# Mutating a minibinder against an archaeal phosphopantetheine adenylyltransferase

The starting design, a 66-residue minibinder, lay against its target, an archaeal phosphopantetheine adenylyltransferase, mainly through helices 1 and 3.

Target sequence: MSYRFRLVGVSGTFDRLHVGHKALIRKAFEVSERVMIGLTTSRMAQHKTLANKIEPYAMRKKKLESFLKQEGYLDRAEIISLDDPYGPAIMDAGLEALVATEETLPGVKKINIIRKEKGLPPLEIVLVPLIPAQDGQRISSTRIREGKINEQGNLLK

Starting binder: MTIEEVLKHALDFMVDNPIKEFEEFYKLFMEYMKSKGLEVKNLKEVYKEVKKSFEHFQVVAKLLDN

A model of the two together, with the target as the first chain:
């Protein structure tokens, strides 16, 4: 069993870890021997909608680690804190790919512009489809924080 | 100070100050730099490069929506 990549990145706030987050993470471990998981600090999370409802970094990390352990990924993961949206993606020469959705793809393309300016090879893009909620709209942590859906994407009205 | 140093300060300011509109951001950023006694030269180039950095930041920060 060989992996397509040696090191792949996936980044996010991962608040209220839901099936959409899990799909991104599972894809990373499917295609890569090791995975670098960028987890936003509270400083960086303040840019998000309903930021005051976002769980503290330590809680988000604990829940993420629990999921990784449950899946058997923990020994292949490196969780790093992100104090900016770029993190190691614009300077780590060992990073080979980033996991993205159609919504985050433009960000990976901008990262690749910066990497080119620094003389680094571009990251490959591992594209993962958005997962629909029960109502057909995407599952998002913002909708969970709003009380509209749960972590499985089921309506809570 | 060099353009690279200015951009490093601009990134830090962006992270701490989630301002959506560039002209408001730039005004406050330049006031911040002045308040710290940091002299900024080549103002036309600085404006252009900070604007580019600001626009990139807005796009890349969407990665954190995961």
């Amino acid at each position: 069993m060989s992996y397509r990549f040696r090191l792949v990145g996936v980044s996010g706030t991962f608040d209220r870890l839901h099936v959409g987050h899990k799909a991104l993470i599972r894809k990373a471990f499917e295609v890569s021997e090791r995975v670098m998981i960028g987890l936003t600090t509270s400083r960086m999370a303040q840019h998000k909608t309903l930021a005051n409802k976002i769980e503290p970094y330590a809680m988000r990390k604990k829940k993420l680690e629990s999921f990784l352990k449950q899946e058997g990924y923990l020994d292949r993961a490196e969780i790093i804190s992100l104090d900016d949206p770029y993190g190691p993606a614009i300077m780590d020469a060992g990073l080979e790919a980033l996991v993205a959705t159609e919504e985050t793809l433009p960000g990976v393309k901008k990262i690749n512009i910066i990497r080119k300016e620094k003389g680094l090879p571009p990251l490959e893009i591992v594209l993962v489809p958005l997962i629909p909620a029960q109502d057909g709209q995407r599952i998002s942590s913002t909708r969970i924080r709003e009380g509209k859906i749960n972590e499985q994407g089921n309506l809570l009205k | 100070m060099t353009i690279e140093e200015v951009l490093k300060h601009a990134l830090d300011f962006m992270v701490d100050n989630p301002i959506k509109e560039f002209e408001e951001f730039y005004k406050l950023f330049m006031e911040y730099m002045k308040s710290k006694g940091l002299e900024v030269k080549n103002l036309k180039e600085v404006y252009k490069e900070v604007k580019k950095s600001f626009e990139h930041f807005q796009v890349v920060a969407k990665l954190l929506d995961n």

Helix 1 met the target around R43 and H47. Helix 3 ran past the target's K110, P85 and Y86, and the binder's last residue hydrogen-bonded to the backbone of target S11, T13 and F14.

All structures and binding changes here were computed, not measured. Each mutant was made from the best design so far, the incumbent, and compared with it.

## 1. H56Y

Binder H56, in helix 3, rested against target K110. There was reason to expect that H56Y made binding stronger. The tyrosine kept that contact and also reached target I113 and I114, so its larger ring probably covered more nonpolar surface. This mutant became the incumbent.

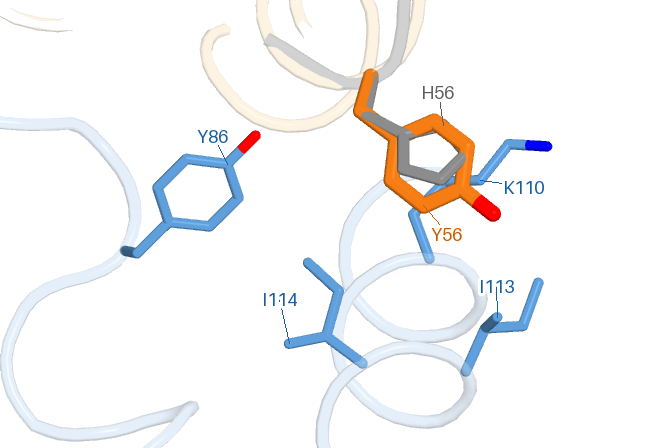
H56Y near target Y86, K110, I113 and I114, with the old side chain gray, the new one orange and target residues blue. Here and below, any dashes link polar atoms that lie close in one sampled model; the text follows the consensus of the predictions, so the two can differ.

## 2. N66I

The binder's terminal N66 hydrogen-bonded to target S11, T13, F14 and H21 and touched L24. Against the incumbent, N66I likely lost on binding by a wide margin. No reliable bound arrangement emerged. Isoleucine cannot replace the amide's hydrogen bond to the target's S11 backbone, which may have anchored this end.

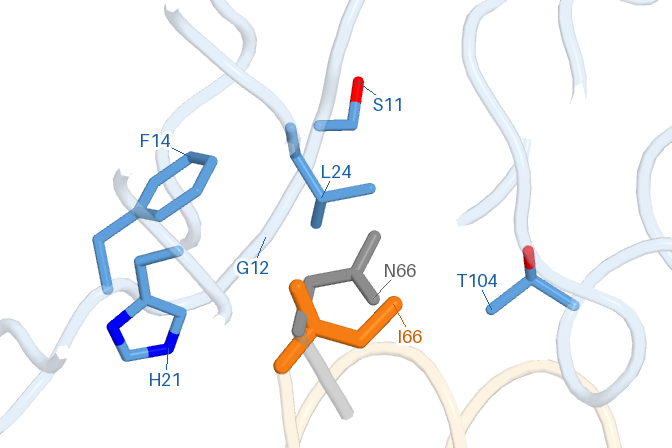
N66I near target S11, G12, F14, H21 and L24.

## 3. K52Y and A61H

In helix 3, K52 formed a salt bridge with target E117, while A61 grazed target P85. Together, K52Y and A61H left the design a much weaker predicted binder. Its placement was uncertain, and neither the lost charge nor the added bulk could be singled out.

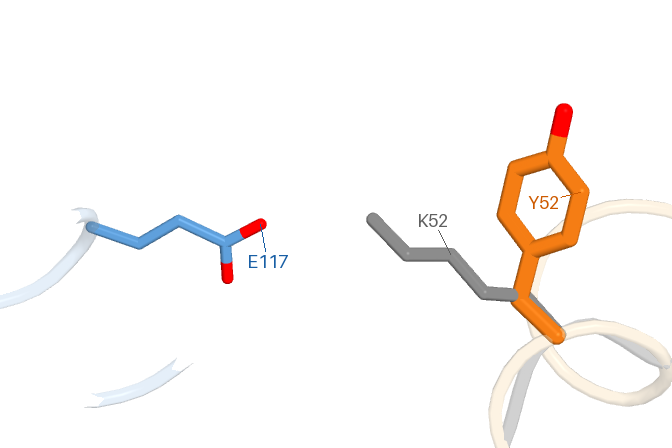
K52Y near target E117, with the mutant superimposed on the earlier design's pose.

## 4. K52Y

Here the lysine paired with target E117 was replaced alone. Modeled this way, K52Y appeared to impair binding. The tyrosine found no stable partner, although binder D12 gained a hydrogen bond to target R43 and A61 settled against target P85. A neutral ring probably suited the nearby glutamate less well than a positive charge.

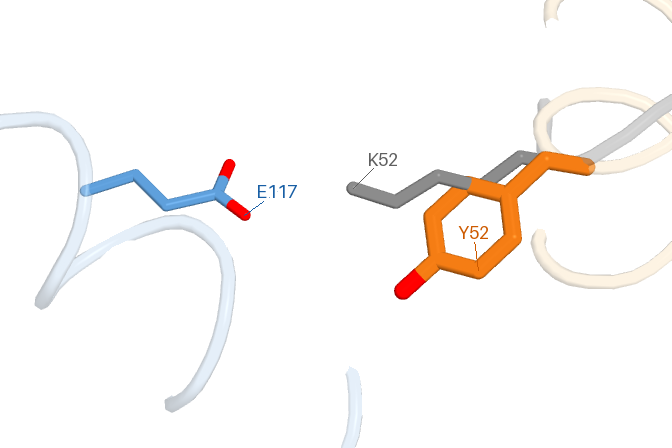
K52Y near target E117.

## 5. Y56N

Binder Y56 lay across target K110, I113 and I114. For the Y56N mutant, binding probably persisted about unchanged. Asparagine gave up the isoleucines but touched K110 and hydrogen-bonded to it, which may have offset the lost packing. The incumbent kept its tyrosine.

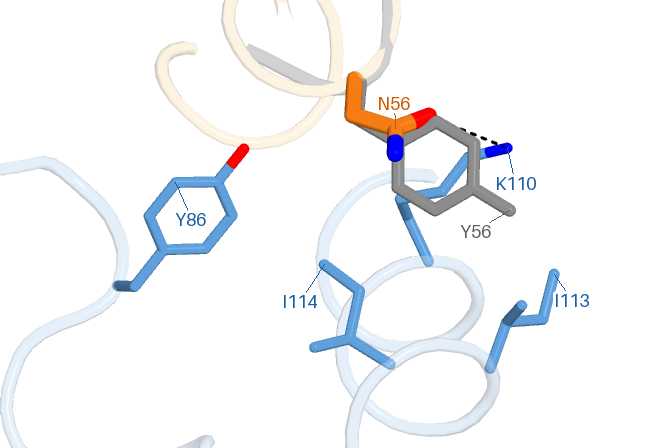
Y56N near target Y86, K110, I113 and I114.

## 6. S53F

Binder S53, in helix 3, only brushed target Y86. Against the incumbent, the S53F mutant lost heavily on predicted affinity. It could not be placed with confidence. A large ring may have disturbed the binder's own packing, but the contacts did not explain the result.

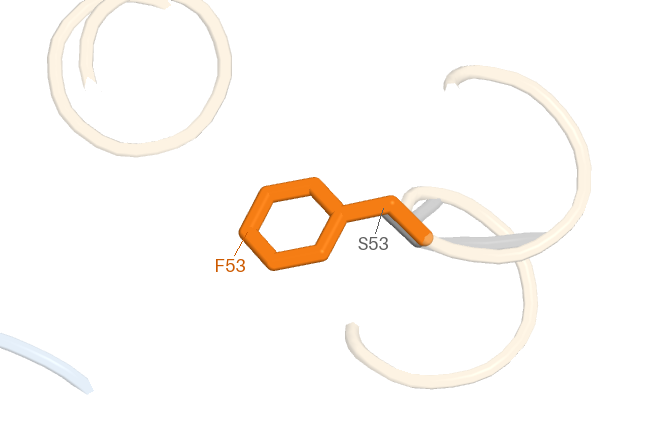
S53F, superimposed on the earlier design's pose, with no target residue close enough to draw.

## 7. L11Y and L63K

In the incumbent, L11 of helix 1 touched target D84, and L63 of helix 3 touched target T104. There was reason to expect that L11Y with L63K made binding far weaker. No dependable complex formed in the model. Either a bulkier ring or a charge in place of leucine might have been responsible.

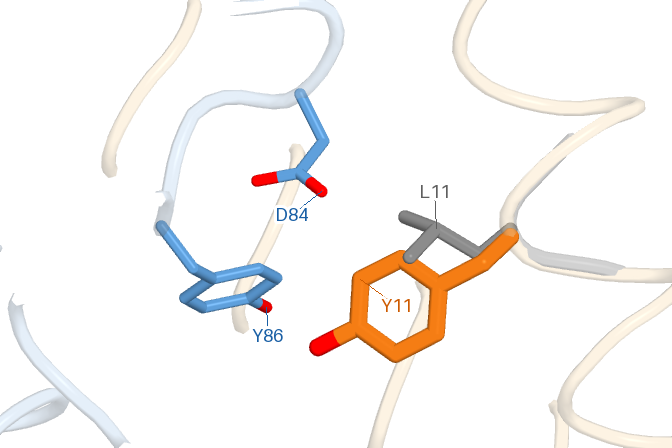
L11Y near target D84 and Y86, superimposed on the earlier design's pose.

## 8. Y56D

This mutation put an acid in place of the tyrosine covering target K110, I113 and I114. Against the incumbent, Y56D likely tied on binding. Aspartate formed a salt bridge with K110, suggesting again that a polar bond could stand in for packing. Binder K52 lost its bridge to target E117, so that pair was apparently not indispensable. The incumbent stayed.

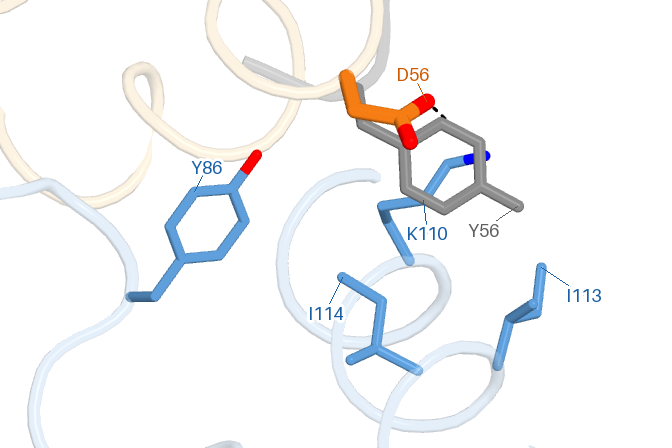
Y56D near target Y86, K110, I113 and I114.

## 9. V15S and Y56D

Binder V15, in helix 1, nestled against target R43, M44 and D84, with backbone hydrogen bonds to Q46 and H47. Y56 covered target K110, I113 and I114. V15S with Y56D left the design an about equally good predicted binder.

Serine retained only R43 and H47, and aspartate again paired with K110. Binder D12, D16 and P18 gained contacts with target R43 or Q46, perhaps compensating. Since Y56D alone had also tied, V15S seemed to cost little. Neither mutation was kept.

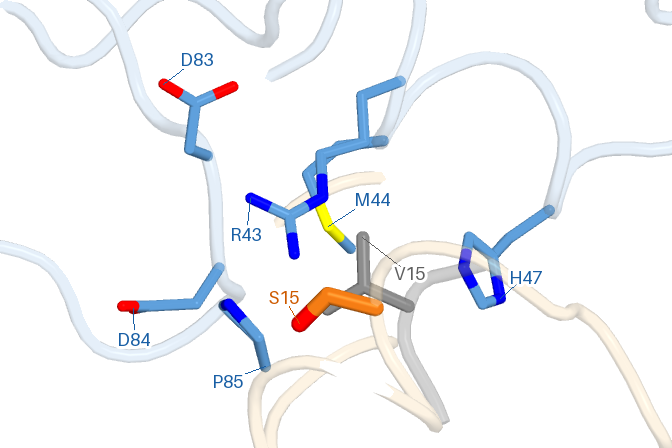
V15S near target R43, M44, H47 and D84.

## 10. D65Y and N66F

Binder D65 formed a salt bridge with target K48, and N66 hydrogen-bonded around target S11 to F14. When D65Y and N66F were modeled together, they appeared to impair binding severely. The mutant had no trustworthy position on the target. Rings probably suited this polar site poorly, as isoleucine had, though their separate effects were unknown.

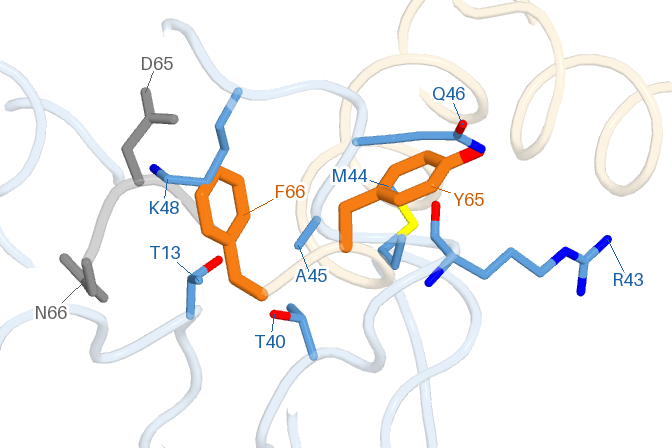
D65Y and N66F near target T13, T40, R43, M44 and K48, superimposed on the earlier design's pose.

## 11. L63M

Binder L63 leaned on target T104. For the L63M mutant, binding probably improved. Methionine reached a different patch, formed by target S11, G12, T40 and P85, while binder L64 traded target P85 for K48. A flexible, unbranched side chain plausibly fitted where leucine could not. The new incumbent carried H56Y and L63M.

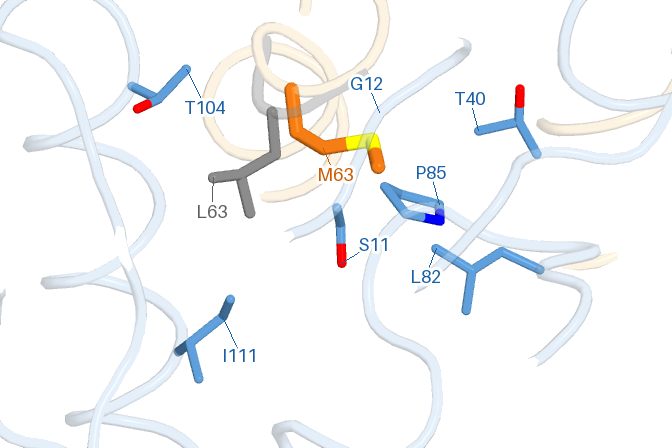
L63M near target S11, G12, T40, P85 and T104.

## 12. K52Y

With M63 in place, binder K52, still paired with target E117, was again changed to tyrosine. Against the incumbent, this mutant lost badly on predicted affinity. No reliable pose was found. The direction matched the earlier K52Y mutant, but the contacts did not explain the larger penalty.

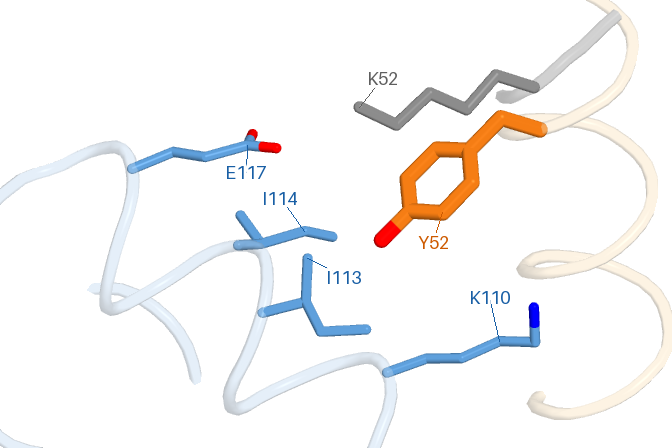
K52Y near target K110, I113, I114 and E117.

## 13. K52R and F57Y

Binder K52 paired with target E117. F57, also in helix 3, touched target H47 and P85 and made a backbone hydrogen bond with Y86. There was reason to expect that K52R with F57Y made binding stronger.

Arginine preserved the salt bridge, while tyrosine retained only P85. A backbone hydrogen bond with target H47 passed from binder M14 and V15 to D16. These changes offered no clear explanation, and neither mutation could be credited alone. Both entered the incumbent.

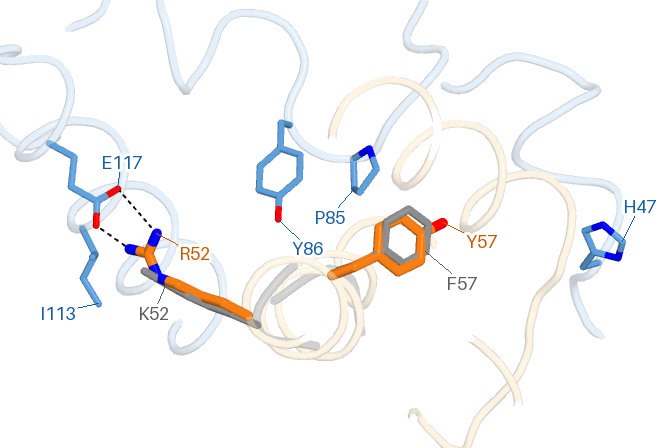
K52R and F57Y near target H47, P85, Y86 and E117.

## 14. D16E

Binder D16, in helix 1, had a salt bridge with target R43 and a backbone hydrogen bond with H47. Against the incumbent, D16E likely lost considerably on binding. Glutamate kept both bonds and added one to target Q46. However, binder D12 lost its hydrogen bond to R43, and M63 moved from target S11 toward T104 and V108. The longer side chain may have shifted the whole binder.

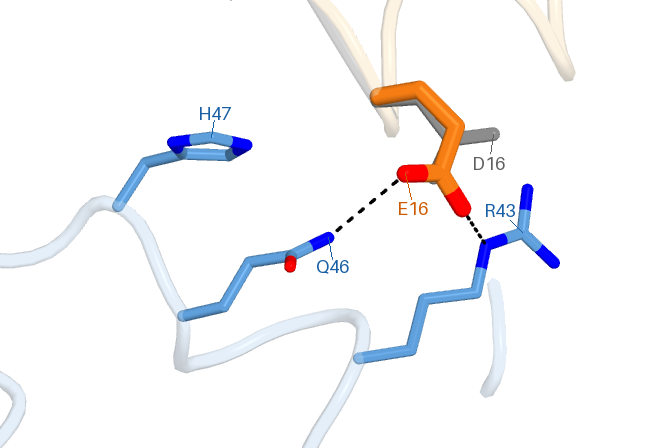
D16E near target R43, Q46 and H47.

## 15. D12I

Binder D12, also in helix 1, held target R43 through a salt bridge and a backbone hydrogen bond. D12I left the design a far weaker predicted binder. Isoleucine scarcely reached R43, and binder M63 left target S11, T40 and P85 for G107, V108 and I111. The charge pair had probably helped hold the binder in position.

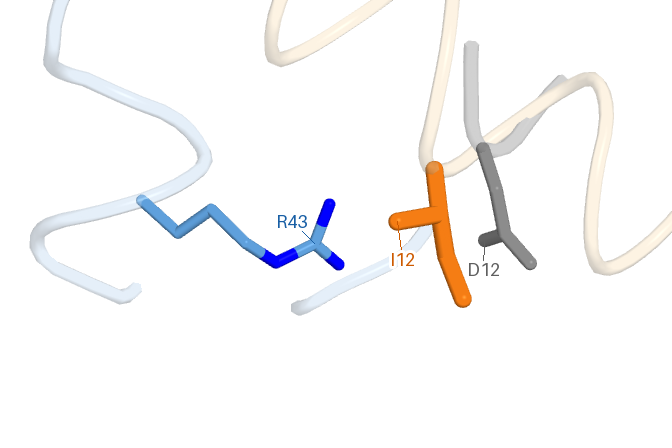
D12I near target R43.

## 16. D65N

Binder D65, at the end of helix 3, paired with target K48. The modeled D65N mutation appeared to impair binding greatly. Asparagine still touched K48 and made a backbone hydrogen bond, but the salt bridge was gone, and binder M63 slipped from target S11 and T40. Because the two side chains are similar in shape, charge was probably what mattered.

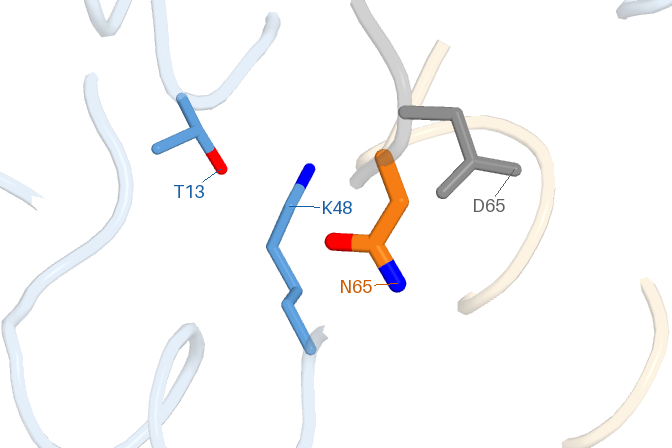
D65N near target T13 and K48.

## What the predictions favored

The best design was mutant 13, carrying K52R, H56Y, F57Y and L63M. It had a confidently modeled interface and was predicted to bind far better than the start.

Final binder: MTIEEVLKHALDFMVDNPIKEFEEFYKLFMEYMKSKGLEVKNLKEVYKEVKRSFEYYQVVAKMLDN

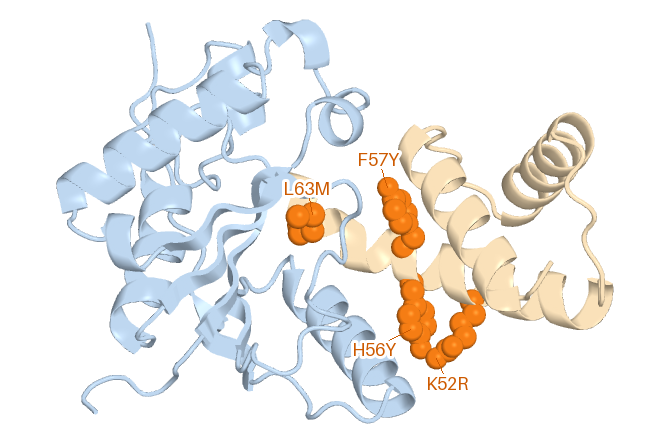
The final complex, with the target pale blue, the binder pale orange and side chains differing from the start as orange spheres.

The predictions favored charges complementary to the target's: aspartates at binder positions 12 and 16 for R43, aspartate at 65 for K48, and arginine or lysine at 52 for E117. They also favored keeping binder N66 against the target backbone near S11.

For packing, they favored methionine at binder position 63, reaching target S11, T40 and P85. Binder Y57, V60 and L64 completed this surface, although the last two were never varied. Position 56 accepted either tyrosine across target K110, I113 and I114 or asparagine or aspartate bonded to K110, and position 15 tolerated serine alongside Y56D.

The predictions disfavored tyrosine at binder position 52, phenylalanine at 53, nonpolar replacements at 66, and loss of charge at 12 or 65. Even lengthening D16 by one carbon was costly in the model, so this target appeared to need charges placed at the right distance as well as of the right sign.